Substitutions in a Minibinder Against a Putative Bacterial Endonuclease

The target is a putative endonuclease from bacteria, and the sequence used may be only one domain of it. The starting design is a minibinder of 71 residues, with three helices joined by loops. How it sits on the target is unsettled: the modelled complex gives no placement that can be trusted, so no contacts can be described for it. Structures and outcomes alike are computed, by predicting each complex and judging its interface, and nothing here was measured. Each candidate carries two substitutions and is compared with the incumbent, the best design so far. Because substitutions come in pairs, an outcome belongs to the pair unless another candidate separates them.

Target sequence: MPNAWVYILRCADGSYYVGSARGSDLGKRIAEHQAGAYGGFAASRRPVELAFSEGFDRIEDAVAAERQIKGWSRIKKEALIAGAYDRLRELSRRRRES
Starting design, the first incumbent: MTRKEFWEAQQTLLNGSPLPEDLSPAEREKAIRDLAVFIREHRAYLATGKHTQLQRVALAVAEDYYRELTA

Co-folded model of the target and the binder:
């Protein structure tokens, strides 16, 4: 049973919000986003849809994952959401300045 | 390897590692050793069934990079 979550929300305008949550009840966290409880980016772009989630035993690991994913390009986030792991591998291999 | 080192290695792999030709011989040897440890420990963790999707992708990326460096 996970003690923390990282998640991606797909917002109404097609943008992505990346967050993390302590506790086992991710559904409650998503419902709070829909109610506008946290304000800001996701609240102003409601309705939101859970696009990706992953559970962790430790909150520190969920926060680390959140920070990592937040820095990703849209295309990498989309590959993760789609479960397109070969695509994500390809996007992660490329180190180009061209 | 420590938990901190583990997360830092995963972050580097998933954000893109240096091309093999951009590494000095010493850096290449170190990267090969570090990758071998990461891969072994990551495979052991995956065998427990407690892996995340990010960890699965990171292992695949690490294995690809290891092959490039040792080719």
């Amino acid at each position: 049973m996970p003690n923390a979550w990282v998640y991606i929300l797909r917002c109404a305008d097609g943008s992505y919000y990346v967050g993390s949550a302590r506790g086992s009840d991710l559904g409650k966290r998503i419902a709070e986003h829909q109610a506008g409880a946290y304000g800001g980016f996701a609240a102003s772009r409601r309705p939101v849809e859970l696009a990706f989630s992953e559970g962790f035993d430790r909150i520190e690991d969920a926060v680390a994952a959140e920070r990592q994913i937040k820095g990703w390009s849209r295309i990498k986030k989309e590959a993760l959401i789609a479960g397109a792991y070969d695509r994500l591998r390809e996007l992660s291999r490329r180190r180009r300045e061209s | 390897m420590t938990r901190k080192e583990f997360w830092e290695a995963q972050q580097t792999l998933l954000n893109g590692s240096p091309l093999p030709e951009d590494l000095s011989p010493a850096e290449r040897e170190k990267a090969i050793r570090d990758l071998a440890v990461f891969i072994r420990e990551h495979r052991a963790y995956l065998a427990t069934g407690k892996h995340t999707q990010l960890q699965r992708v990171a292992l695949a990326v690490a294995e690809d990079y290891y092959r490039e460096l040792t080719a």

The first candidate carries p.Leu14Val in helix 1 and p.Leu54Phe in helix 3. Together they are predicted to be harmful, and the incumbent stays. Neither design is placed reliably, so contacts cannot explain the drop. Both substitutions keep the side chain greasy but change its size, valine being smaller than leucine and phenylalanine larger, so a poorer fit is possible.

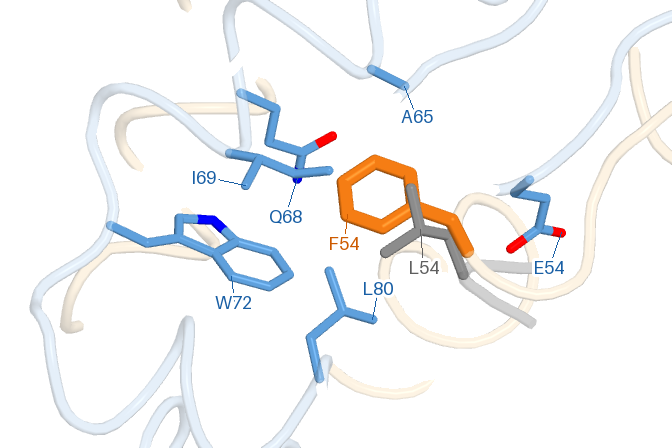
Close-up of p.Leu54Phe, with the old side chain in gray, the new one in orange and the target's Glu54, Ala65, Gln68, Ile69, Trp72 and Leu80 in blue. Here and below, any dashes link polar atoms that lie close in one sampled model; only those that persist from model to model count as bonds in the text.

The next candidate combines p.Gly16Pro, in the loop after helix 1, with p.Arg56Ala in helix 3. This pair, too, is predicted to be harmful and is not kept. There is still no reliable placement to consult. Proline stiffens a backbone that glycine leaves flexible, and alanine gives up arginine's long, charged side chain; either might cost something.

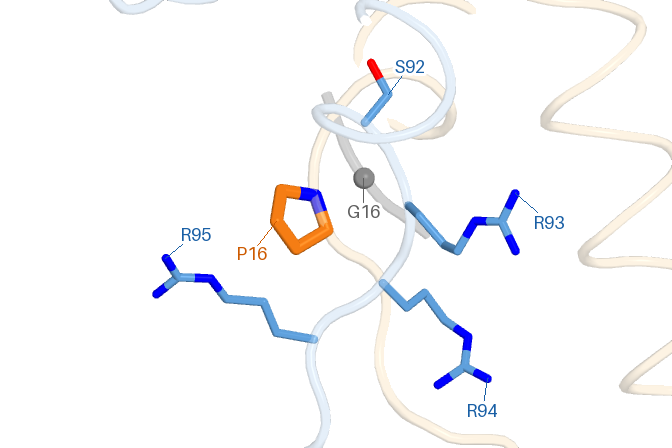
Close-up of p.Gly16Pro near the target's Ser92, Arg93, Arg94 and Arg95.

Two helix 3 positions change in the candidate with p.Arg56Glu and p.Ala60Lys. The pair is predicted to be harmless, but it brings no gain, so the incumbent remains. One substitution reverses a charge and the other adds a long, positive side chain. Without a trusted placement, it is unclear whether each is neutral or the two offset each other.

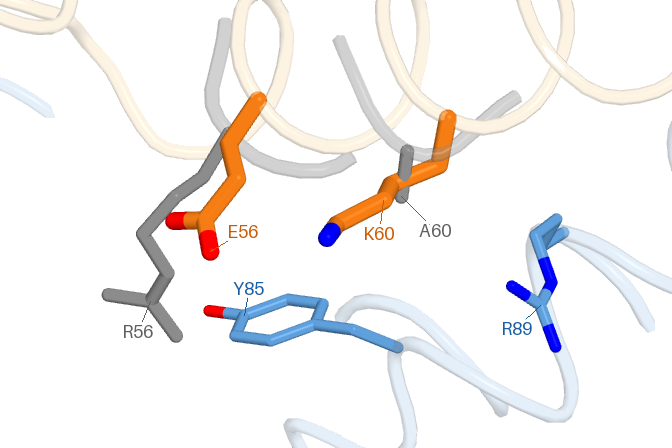
Close-up of p.Arg56Glu and p.Ala60Lys near the target's Tyr85 and Arg89.

Another candidate has p.Gln10Lys in helix 1 and p.Leu19Tyr in the loop that follows. Predicted to be harmless, it ends level with the incumbent and is not carried forward. The first substitution adds positive charge and the second an aromatic ring, but no dependable contacts show what either does.

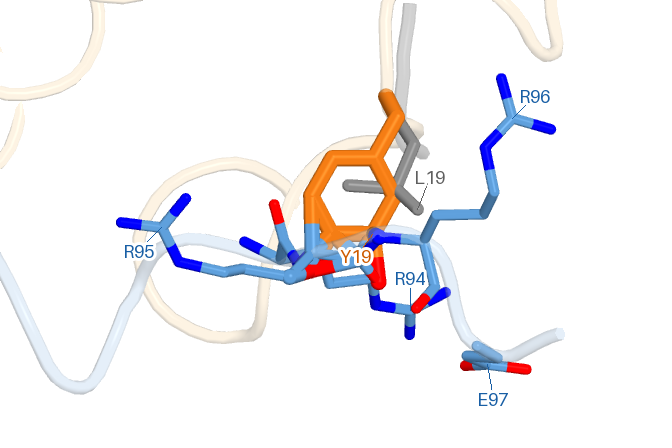
Close-up of p.Leu19Tyr near the target's Arg94, Arg95, Arg96 and Glu97.

Position 10 changes again in a candidate with p.Gln10Leu, alongside p.Asp64Gly in helix 3. The prediction is that the pair is harmful, and the incumbent stays. Contacts again offer no explanation. Leucine removes a polar group, while glycine removes a negative charge and tends to loosen a helix, so there are several possible causes.

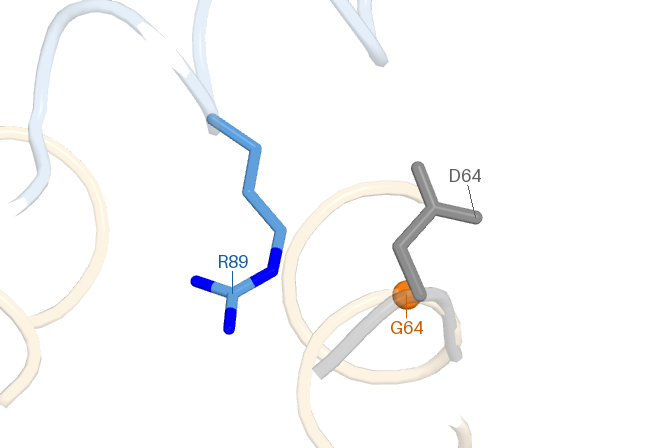
Close-up of p.Asp64Gly near the target's Arg89, with the old binder laid onto the new pose.

The following candidate carries p.Leu19Lys in the loop and p.Gln53Ile at the start of helix 3. It is predicted to be helpful and becomes the incumbent. The complex now has a placement that can be read. Lys19 lies against the target's Arg95. Ile53 rests on the target's Phe52, Glu54 and Tyr85, and its backbone hydrogen-bonds to Glu54. A greasy side chain probably suits the two aromatic residues, though the share owed to Lys19 is unknown.

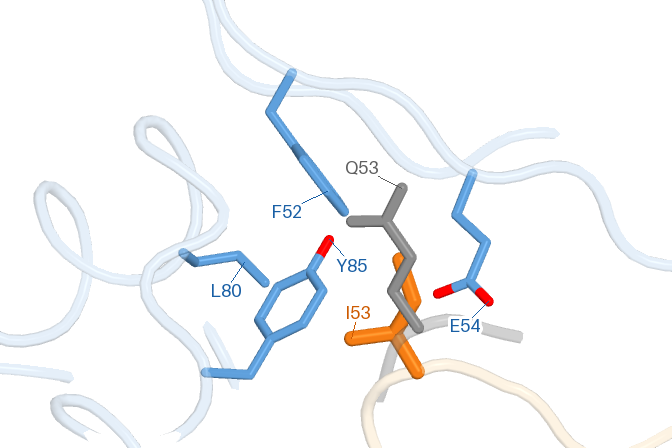
Close-up of p.Gln53Ile near the target's Phe52, Glu54, Leu80 and Tyr85.

Next come p.Gln11Arg in helix 1 and p.His42Lys in helix 2. The pair is predicted to be helpful, and both are carried forward. Gln11 rested on the target's Gln68; Arg11 covers Gln68 and Arg67, despite having the same charge as Arg67. Position 42 has no lasting contact before or after. Elsewhere, the binder's Gln10 and Thr52 gain hydrogen bonds to the target's Gln68 and Glu54, and Lys50 gains a salt bridge with Asp57, while Leu14 and Asn15 lose contacts. Arginine's longer reach may contribute.

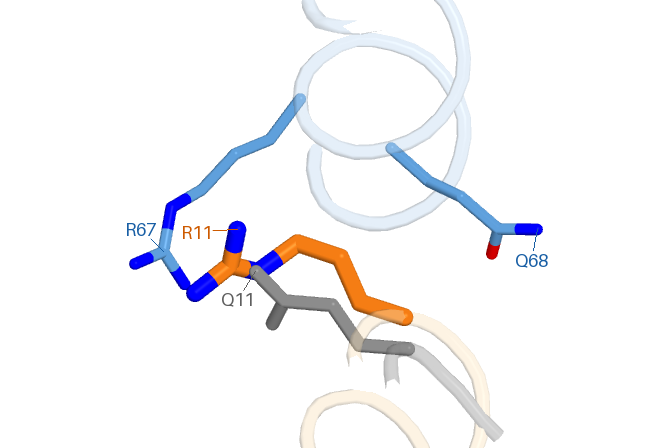
Close-up of p.Gln11Arg near the target's Arg67 and Gln68.

One candidate replaces that arginine, with p.Arg11Val, and adds p.Gly16Glu. It is predicted to be harmful, so Arg11 and Gly16 stay. Val11 still touches the target's Gln68 but no longer reaches Arg67. The backbone hydrogen bond from Gly16 to the target's Arg96 is replaced by a glancing touch from Glu16, and the binder's Val61 loses its contact with Arg93. The shorter side chain at position 11 likely covers less of the target.

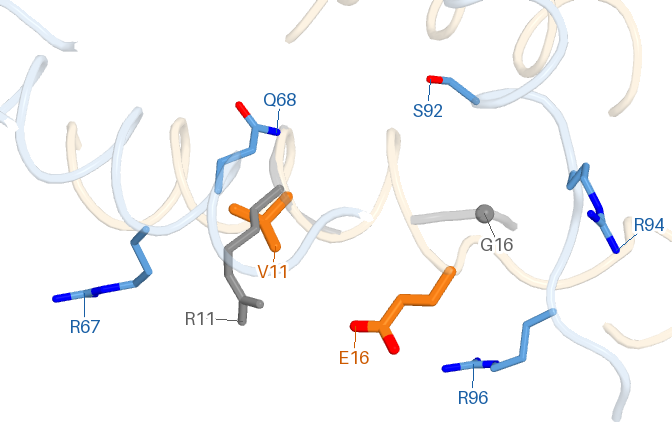
Close-up of p.Arg11Val and p.Gly16Glu near the target's Arg67, Gln68, Ser92, Arg94 and Arg96.

In helix 3, p.Ala60Glu is tried with p.Glu68Met. The pair is predicted to be strongly harmful and is dropped. Residue 60 lies against the target's Arg89 either way. Glu68 formed a salt bridge with the target's Arg95, whereas Met68 makes no lasting contact. Contacts from the binder's Ser17, Thr52 and Ile53 are also lost, while Arg11 and Leu14 gain some. Losing a pair of opposite charges is a plausible part of the cost.

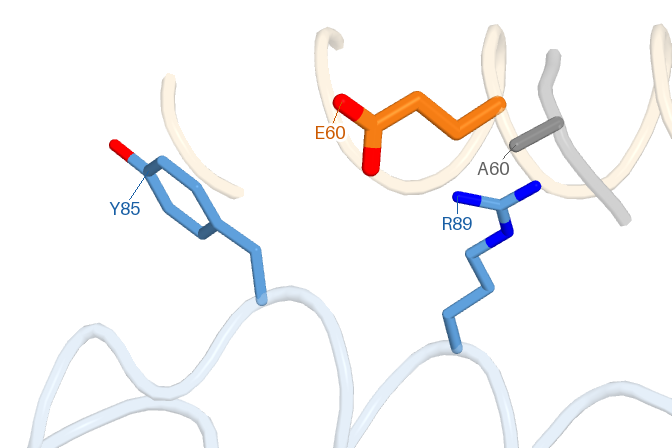
Close-up of p.Ala60Glu near the target's Tyr85 and Arg89.

The candidate after that has p.His51Arg, in the loop before helix 3, and p.Arg56Glu. It is predicted to be strongly helpful, and it becomes the incumbent. Yet neither His51 nor Arg51 holds a lasting contact, and residue 56 rests on the target's Tyr85 before and after. The contacts therefore do not explain the size of the gain. The same change at position 56 brought no benefit earlier, when paired with p.Ala60Lys in the starting design.

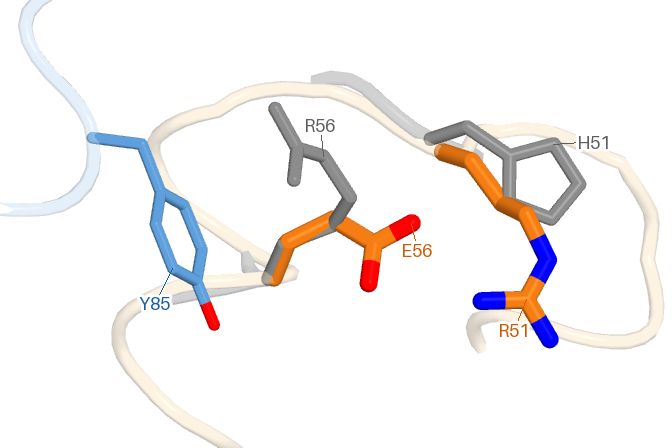
Close-up of p.His51Arg and p.Arg56Glu near the target's Tyr85.

Now p.Thr52His, in the loop, joins p.Gln55Met in helix 3. The pair is predicted to be strongly harmful, and the incumbent holds. Thr52 and Gln55 both hydrogen-bonded to the target's Glu54. His52 still lies against Glu54 without that bond, and Met55 only grazes Phe56. The binder's Trp7 gains contacts, but Gln10 loses its hold on the target's Gln68. Greasy methionine is probably a poor replacement for polar glutamine beside a charged glutamate.

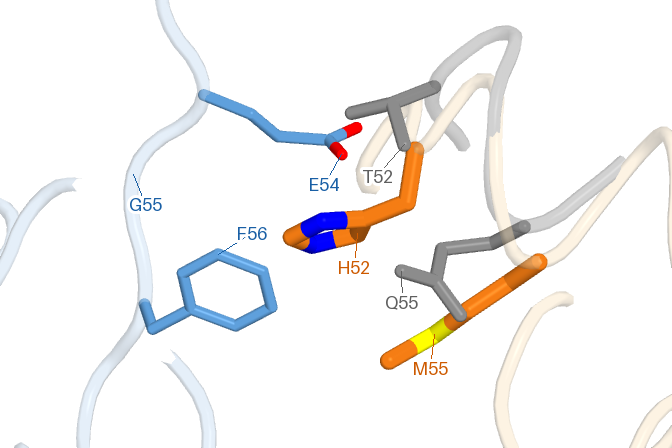
Close-up of p.Thr52His and p.Gln55Met near the target's Glu54, Gly55 and Phe56.

Position 55 changes differently in the candidate with p.Pro18Glu, in the loop, and p.Gln55Arg. It is predicted to be strongly harmful and is not kept, even though new contacts form. Glu18 makes a salt bridge with the target's Arg96; Arg55 makes one with Glu54 and hydrogen-bonds to the backbone of the target's Gly55. Meanwhile, the binder's Gln10 lets go of Gln68. The added charge pairs may not repay what is displaced.

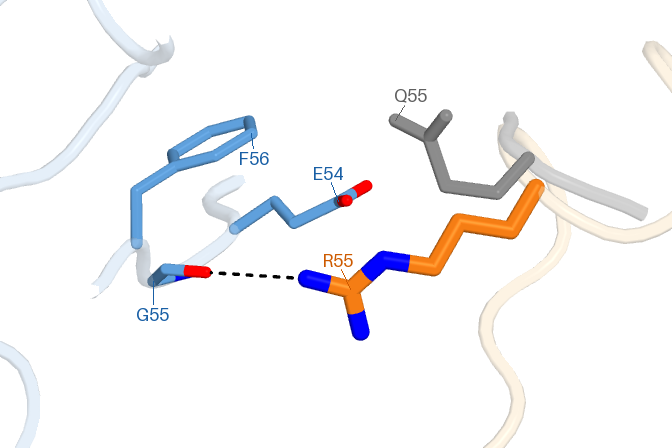
Close-up of p.Gln55Arg near the target's Glu54, Gly55 and Phe56.

A further candidate pairs p.Glu8Lys in helix 1 with p.Gln55Lys. Its predicted effect is strongly harmful, so the incumbent stays. Lys55 exchanges a hydrogen bond for a salt bridge with the target's Glu54. Glu8, however, had a salt bridge with the target's Arg67, and Lys8 has no lasting contact. Putting positive charge where the target is already positive is a likely part of the loss.

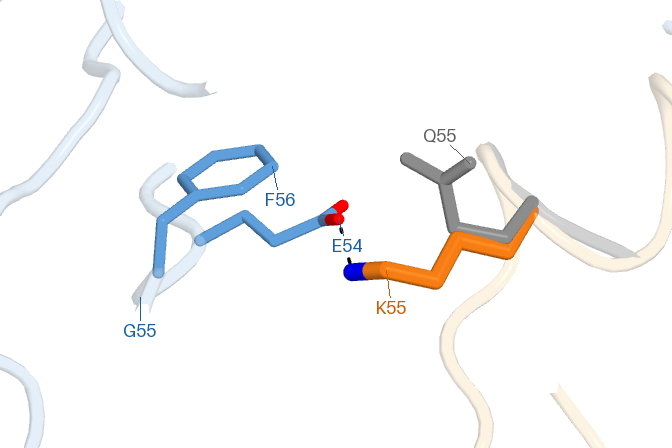
Close-up of p.Gln55Lys near the target's Glu54, Gly55 and Phe56.

Lysine at position 55 returns with a different partner: p.Gln55Lys and p.Gln10Arg. Once more the pair is predicted to be strongly harmful, and it is set aside. Lys55 has its salt bridge with the target's Glu54 and also touches Phe56. Arg10 keeps only a backbone hydrogen bond to Gln68, without the close contact Gln10 had. The binder's Val61 also loses Arg93. The contacts do not show which change costs more.

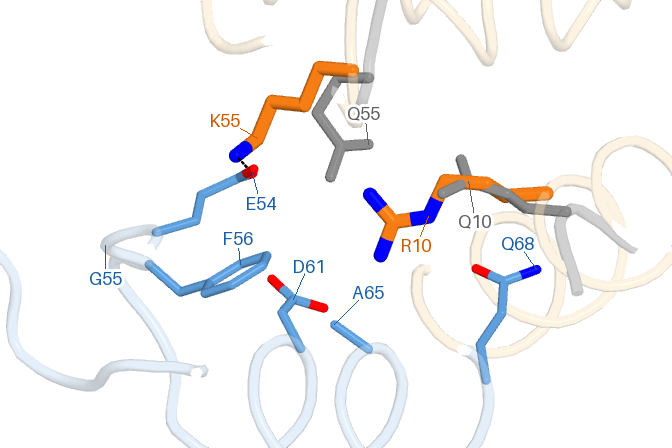
Close-up of p.Gln10Arg and p.Gln55Lys near the target's Glu54, Gly55, Phe56, Asp61, Ala65 and Gln68.

Another candidate brings back p.Arg11Val, now with p.Ala60Asp. It is predicted to be strongly harmful, and the incumbent is unchanged. Asp60 gains a salt bridge with the target's Arg89 and a hydrogen bond to Tyr85. Val11 gives up Arg67 again, Ile53 leaves the target's Ala84, and Gln55 loses its hydrogen bond to Glu54. The new polar contacts may come at the expense of those neighbors.

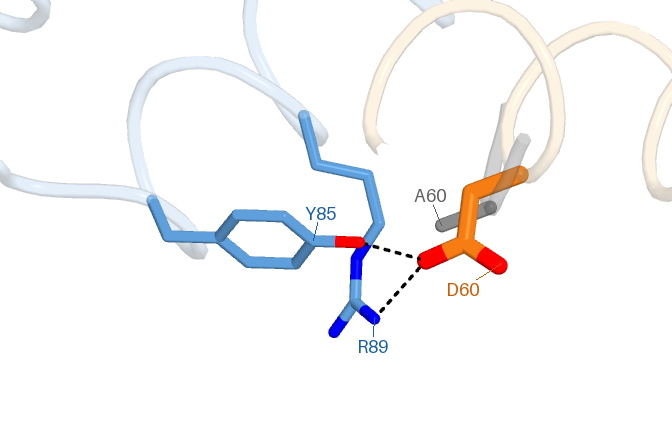
Close-up of p.Ala60Asp near the target's Tyr85 and Arg89.

The candidate with p.Leu54Ile and p.Ala60His also changes helix 3 twice. It is predicted to be strongly harmful and is not carried forward. Leu54 rested on the target's Trp72, whereas Ile54 touches Ile69 and Leu80 instead. His60 adds a hydrogen bond to Tyr85 and still meets Arg89. As with Asp60, contacts from Ile53 to Ala84 and from Gln55 to Glu54 disappear. Isoleucine's different shape may explain the loss of Trp72.

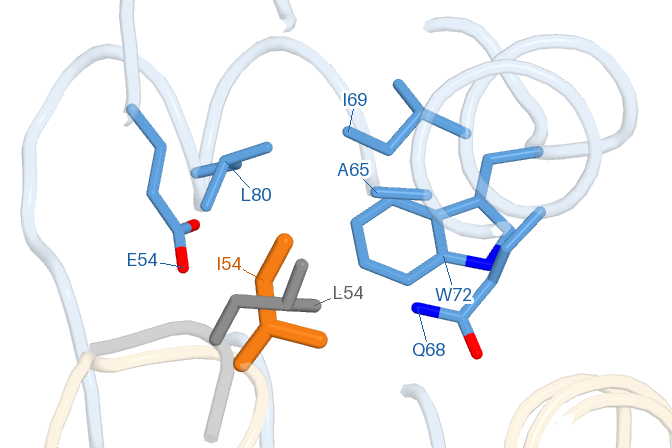
Close-up of p.Leu54Ile near the target's Glu54, Ala65, Gln68, Ile69, Trp72 and Leu80.

The overall best is the candidate that introduced p.His51Arg and p.Arg56Glu. It also carries p.Gln11Arg, p.Leu19Lys, p.His42Lys and p.Gln53Ile, is predicted to be far better than the starting design, and has a confidently modelled interface.

Best design: MTRKEFWEAQRTLLNGSPKPEDLSPAEREKAIRDLAVFIREKRAYLATGKRTILQEVALAVAEDYYRELTA

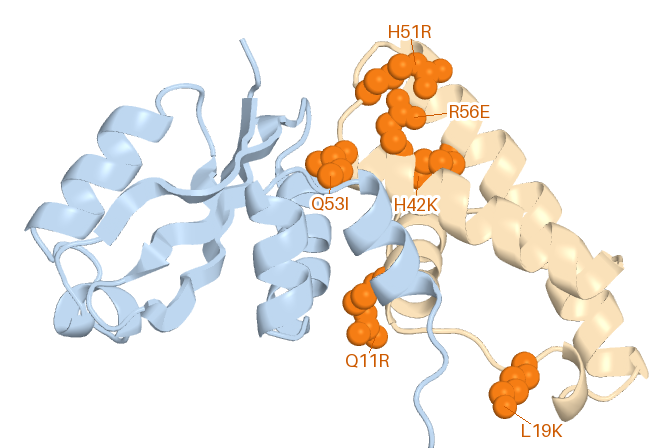
The whole final complex, with the target in pale blue, the binder in pale orange and the side chains that differ from the start as orange spheres.

The predictions favor a binder that meets this target with helix 1, helix 3 and the loop just before helix 3. In helix 1, they favor glutamate at 8 to pair with the target's Arg67, glutamine at 10 for Gln68, and a long arginine at 11 across both. Leucine suits 14, though valine was tried there only once, in a pair. At the start of helix 3, they favor threonine at 52 and glutamine at 55, both hydrogen-bonded to Glu54, with greasy isoleucine at 53 and leucine at 54. Further along, small alanine at 60 and aspartate at 64, which pairs with the target's Arg89 and Arg93, look best kept. Glutamate at 56 belongs to the best design, but its own share is unproven.

What to avoid is less certain, because every change was paired. Every replacement of Gln55 came with a large predicted loss, even when it gained a salt bridge. So did glutamate, aspartate and histidine at 60, while lysine there was harmless in the starting design. A new contact is therefore weak evidence by itself: the predictions favor keeping the contacts around it as well.